# Designing a minibinder for a Bacteroidota response regulatory domain

The target is a response regulatory domain-containing protein from Bacteroidota.

Target sequence, possibly one domain of the protein: MKEIKILIVENEVGYIETAFEYMNDLYYDNRLDFKIIAKSQDLPSNQNLENYDIIFLDISLAKSSELDGIGILRKINSDNILIKKLVILTGNHNIQEKLKENGLGVYPIVTKPIDFNDLLKVIG

Starting minibinder: SERALLARIADILENNGEEAAAPVLKPENLGPFRAAVPEVAAMARRGEITPSQVLGRLGRRMHERGVKVQDAHAILVALRAEIERRLQ

The two are predicted to dock like this:
Amino acid sequence: MKEIKILIVENEVGYIETAFEYMNDLYYDNRLDFKIIAKSQDLPSNQNLENYDIIFLDISLAKSSELDGIGILRKINSDNILIKKLVILTGNHNIQEKLKENGLGVYPIVTKPIDFNDLLKVIG
Amino acid sequence: SERALLARIADILENNGEEAAAPVLKPENLGPFRAAVPEVAAMARRGEITPSQVLGRLGRRMHERGVKVQDAHAILVALRAEIERRLQ
Repeated sequence: MKEIKILIVENEVGYIETAFEYMNDLYYDNRLDFKIIAKSQDLPSNQNLENYDIIFLDISLAKSSELDGIGILRKINSDNILIKKLVILTGNHNIQEKLKENGLGVYPIVTKPIDFNDLLKVIG
Repeated sequence: SERALLARIADILENNGEEAAAPVLKPENLGPFRAAVPEVAAMARRGEITPSQVLGRLGRRMHERGVKVQDAHAILVALRAEIERRLQ
């Protein structure tokens, strides 16, 4: 069975880790190989970013993060990093407008608080 | 060692889990919770699951006993916080 490599950029590490551990056992027979980072300075190299099957990106990162989620999206675009699938995590109702204002594209969105059905739809 | 960590997690779940989960443990979920915890604690002590798999398995066993996914997730978040506090 094929493992699914997932990177999650999220400052609420305990919350998101618990959700993915539970979803992994309940729905995926522990086939999800996920890693959580809380800050933009912990991002892997551009080459390693391209190896993930899915990247979940929270727009609102902690102030200790050098870039917020918009900043990370801009870096991905400016570096021409080829991301297989990028999904935005947000509690922000205006995220599509904010992306447009920043000259960024359209991305799948999962709203917080996390609904497991939304995660299932974007992971497959 | 991983085995010692699993035994510690199992002890925390059995001795402190219900109190830690109490704020989010609805009356209808108490029976399922009390049934699932000893089962998963035993699996952990036997090394049948890794430390990172304990809470997910507990969530599955509660869900199999009728706990809604959202309720189970809230319980697991509370238990993670208690486990982390006691393992410091």

All structures and binding effects described here come from computer prediction, not from laboratory measurement.

## The face formed by helices 3 and 4

Q: Is the binder variant with Gln53→Glu and Leu76→Asp a predicted gain or loss for binding?

A: Seemingly a large loss. In the starting design, which is our working design, Gln53 in helix 3 grazes target Asn30, and Leu76 in helix 4 rests against target Tyr22. The variant has no reliable docked position. Putting a carboxylate where leucine covers an aromatic ring is plausibly costly, but the two replacements cannot be judged separately.

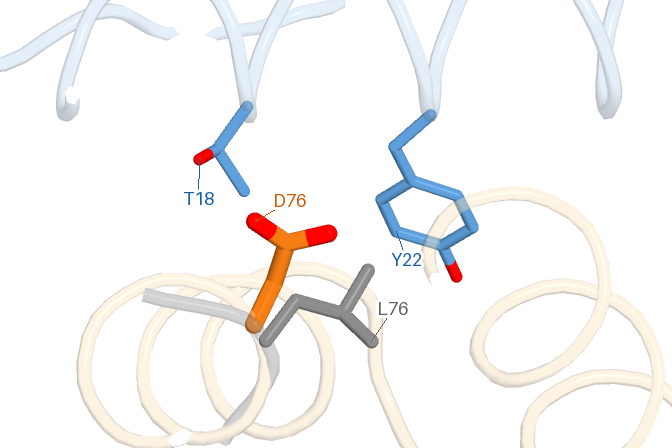
Leu76→Asp, overlaid on the earlier design's pose near target Thr18 and Tyr22, with the old side chain gray, the new one orange and target residues blue. Throughout, dashed lines are the polar contacts of just the one model drawn; the description keeps to bonds found in a majority of the models.

Q: How would predicted binding shift if the binder took on Arg60→Lys?

A: It would likely weaken sharply. Arg60, in helix 3, lies against target Asp25 and forms a salt bridge with it. Lysine touches Asp25 and Leu26 but makes no such bridge. Positive charge alone seems insufficient here; arginine's longer reach and broad guanidinium group may be needed to meet the carboxylate.

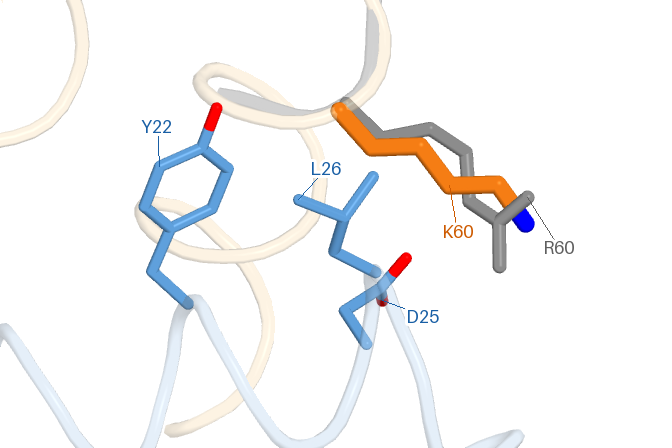
Arg60→Lys with target Tyr22, Asp25 and Leu26.

Q: Is Ala42→Glu expected to enhance affinity, reduce it or be neutral?

A: It is predicted to reduce affinity. Position 42, in helix 2, has no lasting contact with the target as either residue. Elsewhere, binder Glu84 now sits near target Glu17, which could bring some repulsion, but the contacts offer no firm explanation.

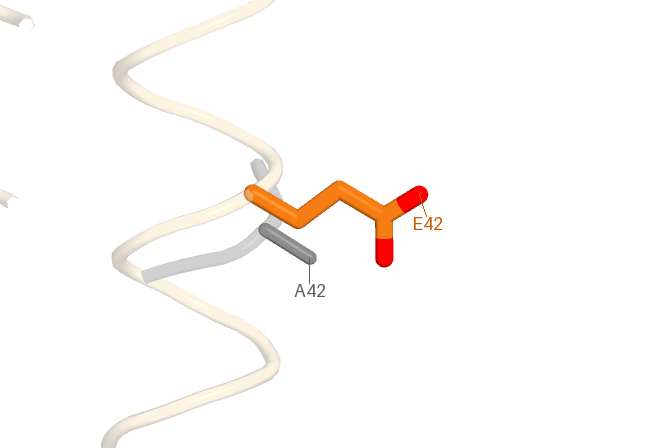
Ala42→Glu, with no target residue close enough to draw.

Q: Do His73→Ala and Arg80→Glu together leave predicted affinity intact?

A: No, modelled affinity drops steeply. Both positions are in helix 4. His73 nestles among target Tyr15, Thr18, Ala19, Tyr22 and Phe116 and hydrogen-bonds to the Ala19 backbone. Arg80 lies along target Gly14 and Glu17, forms salt bridges with Glu17 and Glu21, and hydrogen-bonds to Thr18.

The variant finds no convincing placement. Alanine would leave a largely aromatic pocket underfilled, and glutamate would face negative charges, so either could be responsible.

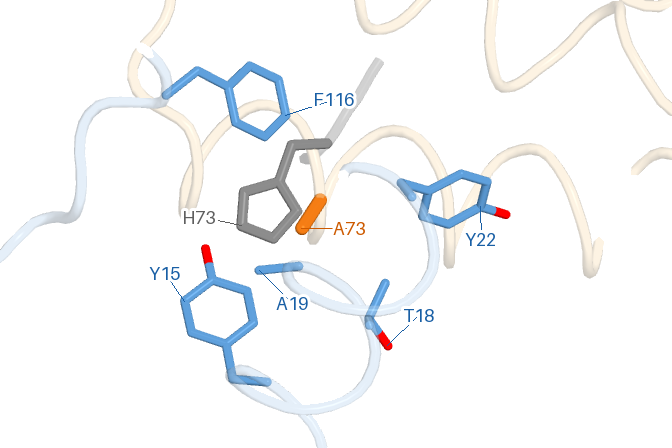
His73→Ala with target Tyr15, Thr18, Ala19, Tyr22 and Phe116.

Q: What do Gly59→Asp and Arg80→Ser do to computed affinity?

A: They are predicted to lower it greatly. Gly59, in helix 3, comes close enough to target Tyr22 to hydrogen-bond through its own backbone. Aspartate might crowd that approach, while serine at 80 lacks the length and charge to pair with the target's glutamates. The complex can no longer be modelled with confidence, and the effects remain entangled.

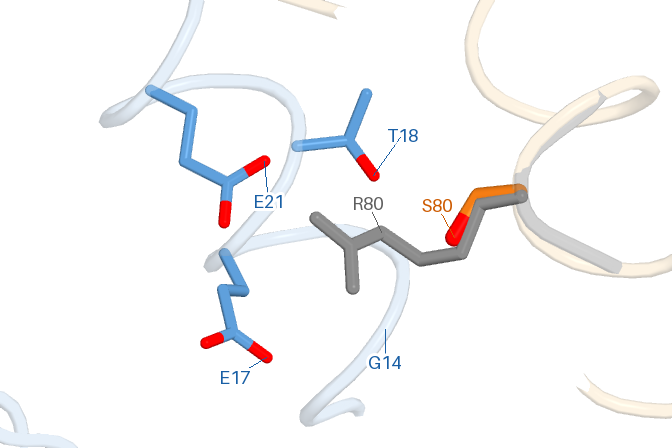
Arg80→Ser, overlaid on the earlier design's pose near target Gly14, Glu17, Thr18 and Glu21.

## The outskirts of the interface

Q: Before Glu2→Arg and Ala4→Glu go on the order sheet, are they expected to hurt binding?

A: No, they are predicted to help. Both sit in helix 1, and neither position steadily touches the target before or after. The contacts therefore do not explain the gain, and neither replacement can claim it alone. Both enter the working design.

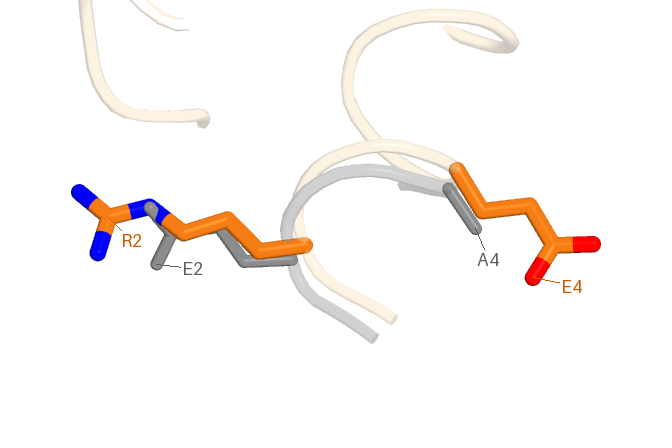
Glu2→Arg and Ala4→Glu, with no target residue close enough to draw.

Q: Would you call Ala81→Pro a gain or a loss for modelled binding?

A: Seemingly a gain. Neither alanine nor proline at this helix 4 position keeps contact with the target, but binder Val69 now also reaches target Leu26. Proline often bends a helix, so it may adjust how helix 4 sits, though that is only an inference. Pro81 is carried forward.

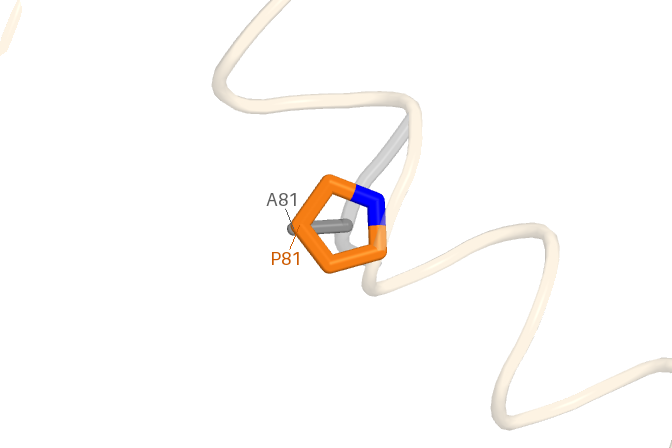
Ala81→Pro, with no target residue close enough to draw.

## Around target Asp25 and Phe116

Q: How would predicted binding respond to Arg57→Trp?

A: It would likely weaken a great deal. Arg57, in helix 3, joins Arg60 in leaning on target Asp25 and forming a salt bridge with it. With tryptophan, no dependable binding arrangement emerges. A bulky, neutral ring presumably cannot stand in for a flexible, positive side chain beside this carboxylate.

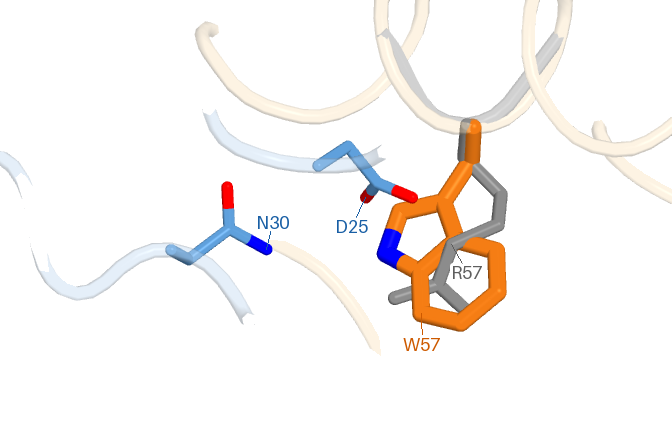
Arg57→Trp, overlaid on the earlier design's pose near target Asp25 and Asn30.

Q: How would you classify the expected effect of Arg57→Gln with Arg80→Phe: affinity-enhancing, reducing or neutral?

A: Strongly affinity-reducing, by prediction. Arg57 pairs with target Asp25. Arg80 pairs with target Glu17 and Glu21, and hydrogen-bonds to Thr18 and the Gly14 backbone. Neither new residue is charged, and the variant's position on the target becomes uncertain. Losing both charged anchors is a likely reason, with their separate shares unknown.

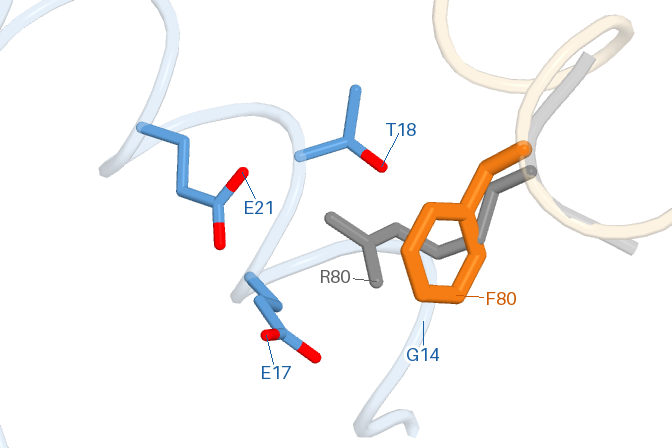
Arg80→Phe with target Gly14, Glu17, Thr18 and Glu21.

Q: Does predicted affinity stay intact with Gln53→Ser and Val69→Glu?

A: No, it falls a long way in the prediction. Gln53 rests on target Asn30 in the working design, whereas serine only brushes Asp25. Val69, in helix 4, fits against target Tyr22, Leu26 and Phe116. Glutamate keeps Phe116 but trades the others for contact and a hydrogen bond with Tyr27.

Binder Arg60, Gln70 and His73 gain hydrogen bonds to the target backbone at Asp25, Ile114 and Ala19, respectively, while Gly59 loses its bond to Tyr22. The new polar contacts apparently do not repay the disturbed fit, although Ser53 may share the blame.

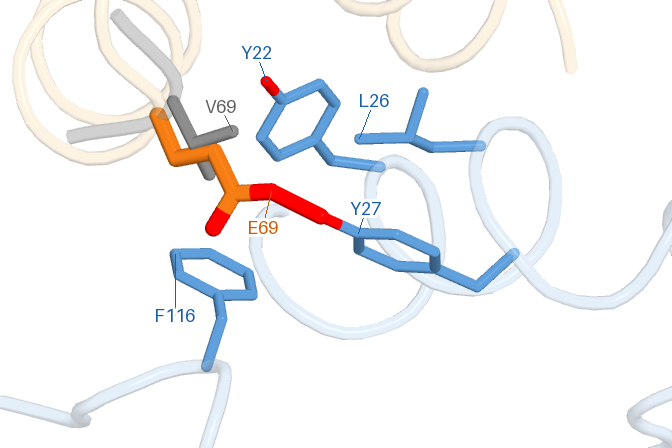
Val69→Glu with target Tyr22, Leu26, Tyr27 and Phe116.

Q: What does Arg57→Tyr do to modelled affinity?

A: It is predicted to lower it severely. Tyrosine can donate a hydrogen bond, but it cannot reproduce arginine's salt bridge with target Asp25. As with tryptophan, the binder has no trustworthy placement, which suggests that position 57 needs its charge, its slender shape or both.

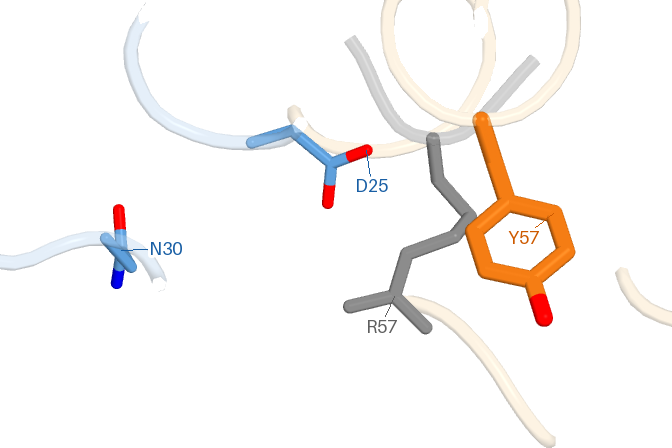
Arg57→Tyr with target Asp25 and Asn30.

Q: Suppose we order Leu55→Asn with Val69→Phe: is binding expected to suffer?

A: Yes, predicted binding suffers badly. Leu55, in helix 3, only skims target Glu21, and asparagine gains a hydrogen bond to it. Phe69 keeps valine's contacts with target Tyr22 and Phe116 but gives up Leu26.

Binder His63 gains contact with Tyr22, and His73 bonds to the Tyr15 backbone. However, His73 slips off Tyr22 and Phe116, and binder Val77 leaves Tyr15. The larger ring may displace its neighbours, or losing Leu55 may unsettle the binder itself; this variant cannot tell us which.

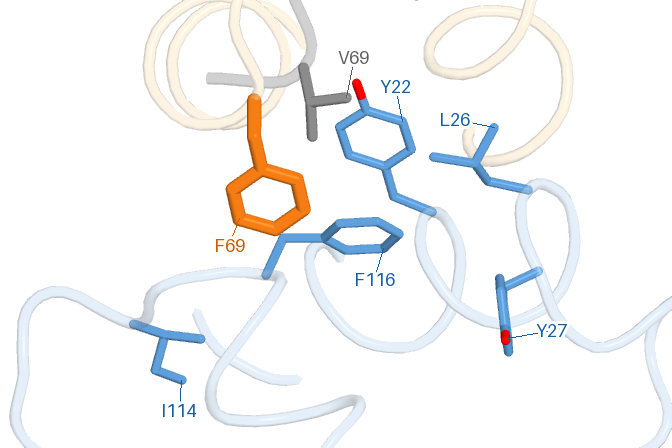
Val69→Phe with target Tyr22, Leu26, Tyr27, Ile114 and Phe116.

## Around target Tyr22

Q: In your view, is His73→Phe a predicted gain or loss for binding?

A: Seemingly a gain. Phenylalanine touches the same target residues as histidine: Tyr15, Thr18, Ala19, Tyr22 and Phe116. The difference probably lies in the quality of the fit, since a slightly larger, nonpolar ring suits aromatic surroundings and buries no polar nitrogen atoms. Phe73 joins the working design.

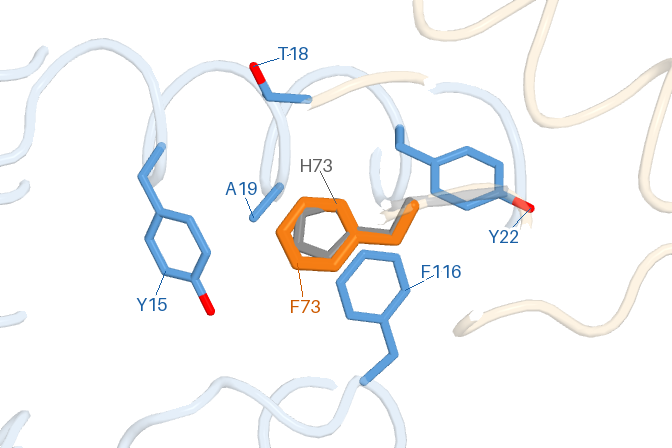
His73→Phe with target Tyr15, Thr18, Ala19, Tyr22 and Phe116.

Q: Which way would computed binding move with Arg57→Glu and Phe73→His?

A: It would likely weaken drastically. Histidine undoes the previous improvement in the aromatic pocket, and glutamate puts a negative charge where Arg57 pairs with target Asp25. No credible docking remains. Because the previous working design docks with His73 and otherwise differs from this variant only at 57, the charge reversal is the probable cause of the collapse.

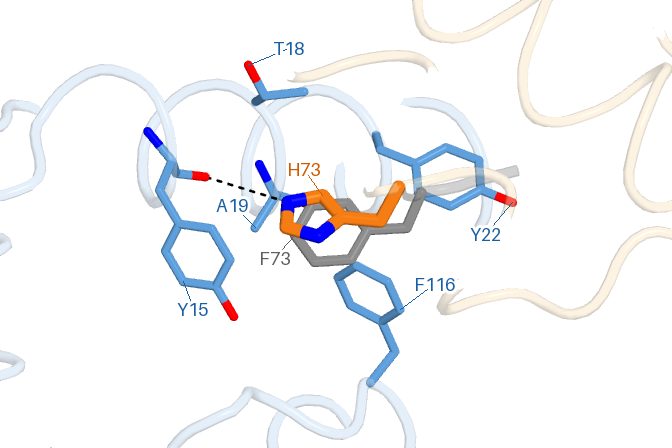
Phe73→His with target Tyr15, Thr18, Ala19, Tyr22 and Phe116.

Q: Are Arg60→Leu and Arg80→Leu together predicted to be affinity-enhancing, reducing or neutral?

A: Heavily affinity-reducing, as modelled. Leu60 still lies against target Asp25 and Leu26, but without the salt bridge. Leu80 keeps only target Gly14, losing the bridges to Glu17 and Glu21 and the hydrogen bond to Thr18. Binder Leu55 and Leu76 now touch Thr18, while Val77 leaves it. Taken together, the replacements suggest that nonpolar contact is a poor substitute for charge pairing on these acidic residues.

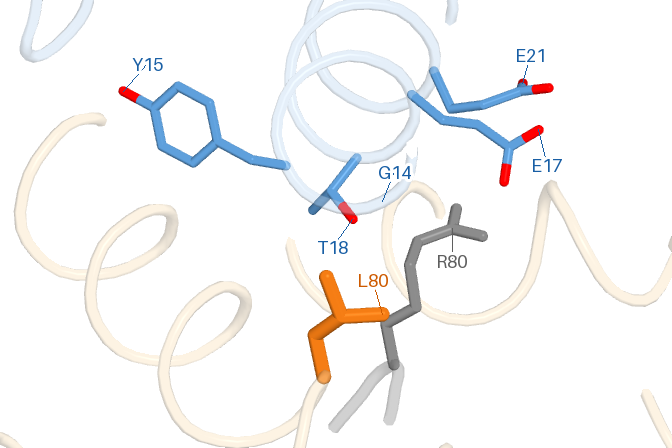
Arg80→Leu with target Gly14, Tyr15, Glu17, Thr18 and Glu21.

Q: Does His63→Glu preserve the binder's expected affinity?

A: No, predicted affinity drops. Position 63, in helix 3, touches target Leu26 as either residue, so no lost contact accounts for the result. A carboxylate may simply be a poorer neighbour for leucine, especially on an acidic target face.

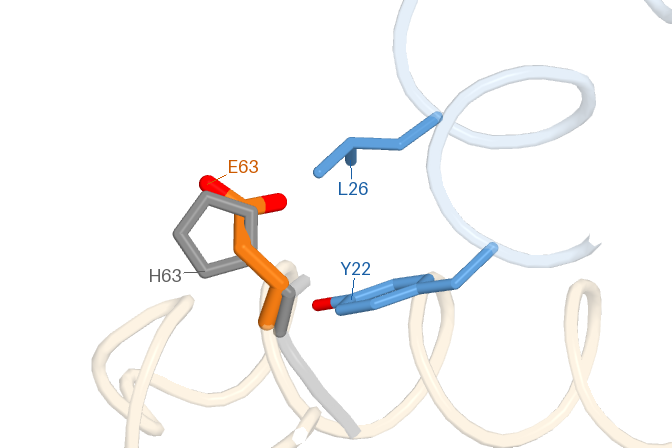
His63→Glu with target Tyr22 and Leu26.

Q: What happens to predicted affinity with Ala72→Phe?

A: It is computed to fall substantially. Ala72, in helix 4, sets its methyl group against target Tyr22. With phenylalanine, the binder does not settle convincingly on the target. The ring that suits position 73 probably has no room one residue earlier.

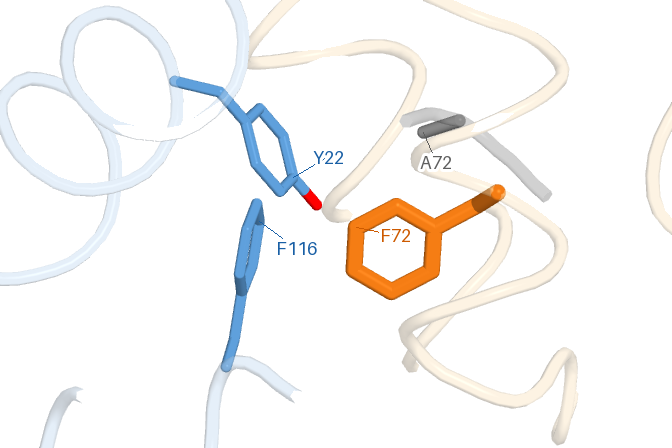
Ala72→Phe with target Tyr22 and Phe116.

Q: Before ordering Gly56→Leu, should we expect it to hurt binding?

A: Yes, modelled binding suffers greatly. Gly56, in helix 3, makes only glancing contact with target Glu21, Tyr22 and Asp25. Leucine presses on Glu21 and Tyr22, but binder Arg57 loses its salt bridge to Asp25, His63 leaves Leu26, and Val69 leaves Tyr22. The added side chain seems to wedge the surfaces apart.

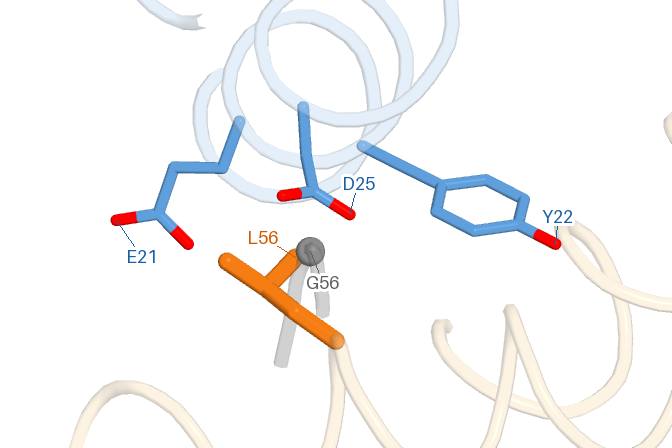
Gly56→Leu with target Glu21, Tyr22 and Asp25.

## The whole interface

The best design carries Glu2→Arg, Ala4→Glu, His73→Phe and Ala81→Pro. It is predicted to bind far better than the starting design, with a confidently modelled interface.

Its sequence: SRRELLARIADILENNGEEAAAPVLKPENLGPFRAAVPEVAAMARRGEITPSQVLGRLGRRMHERGVKVQDAFAILVALRPEIERRLQ

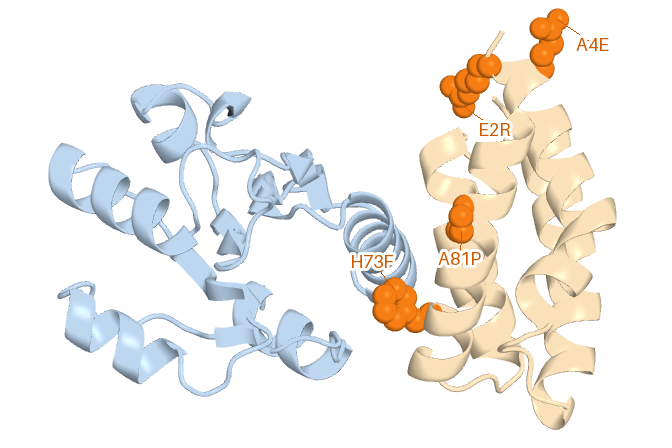
The final complex, with the target pale blue, the binder pale orange and side chains that differ from the start shown as orange spheres.

The predictions favor binder helices 3 and 4 meeting the target with a nonpolar centre and positive flanks. At the centre, phenylalanine is preferred to histidine at binder position 73, among target Tyr15, Tyr22 and Phe116. Binder Val69, Leu76 and Val77 supply the surrounding nonpolar contact, and His63 covers target Leu26. Small residues appear to allow the close fit at Tyr22: glycine at 56, alanine at 72 and, on less direct evidence, glycine at 59.

On the flanks, the predictions favor arginines at 57 and 60 for target Asp25, with even lysine falling short at 60. Arg80 serves target Glu17, Thr18 and Glu21, and every variant lacking it fares far worse, though each also carries another replacement. Arg2 with Glu4, and Pro81, help without steadily touching the target.

The changes to avoid, as modelled, are removing the interface arginines, adding bulk at 56 or 72, and introducing acidic residues on the binding face. That last caution is not absolute, since the best design tolerates binder Glu84 near target Glu17. New contacts appear worthwhile only when the existing salt bridges and the close fit around Tyr22 survive.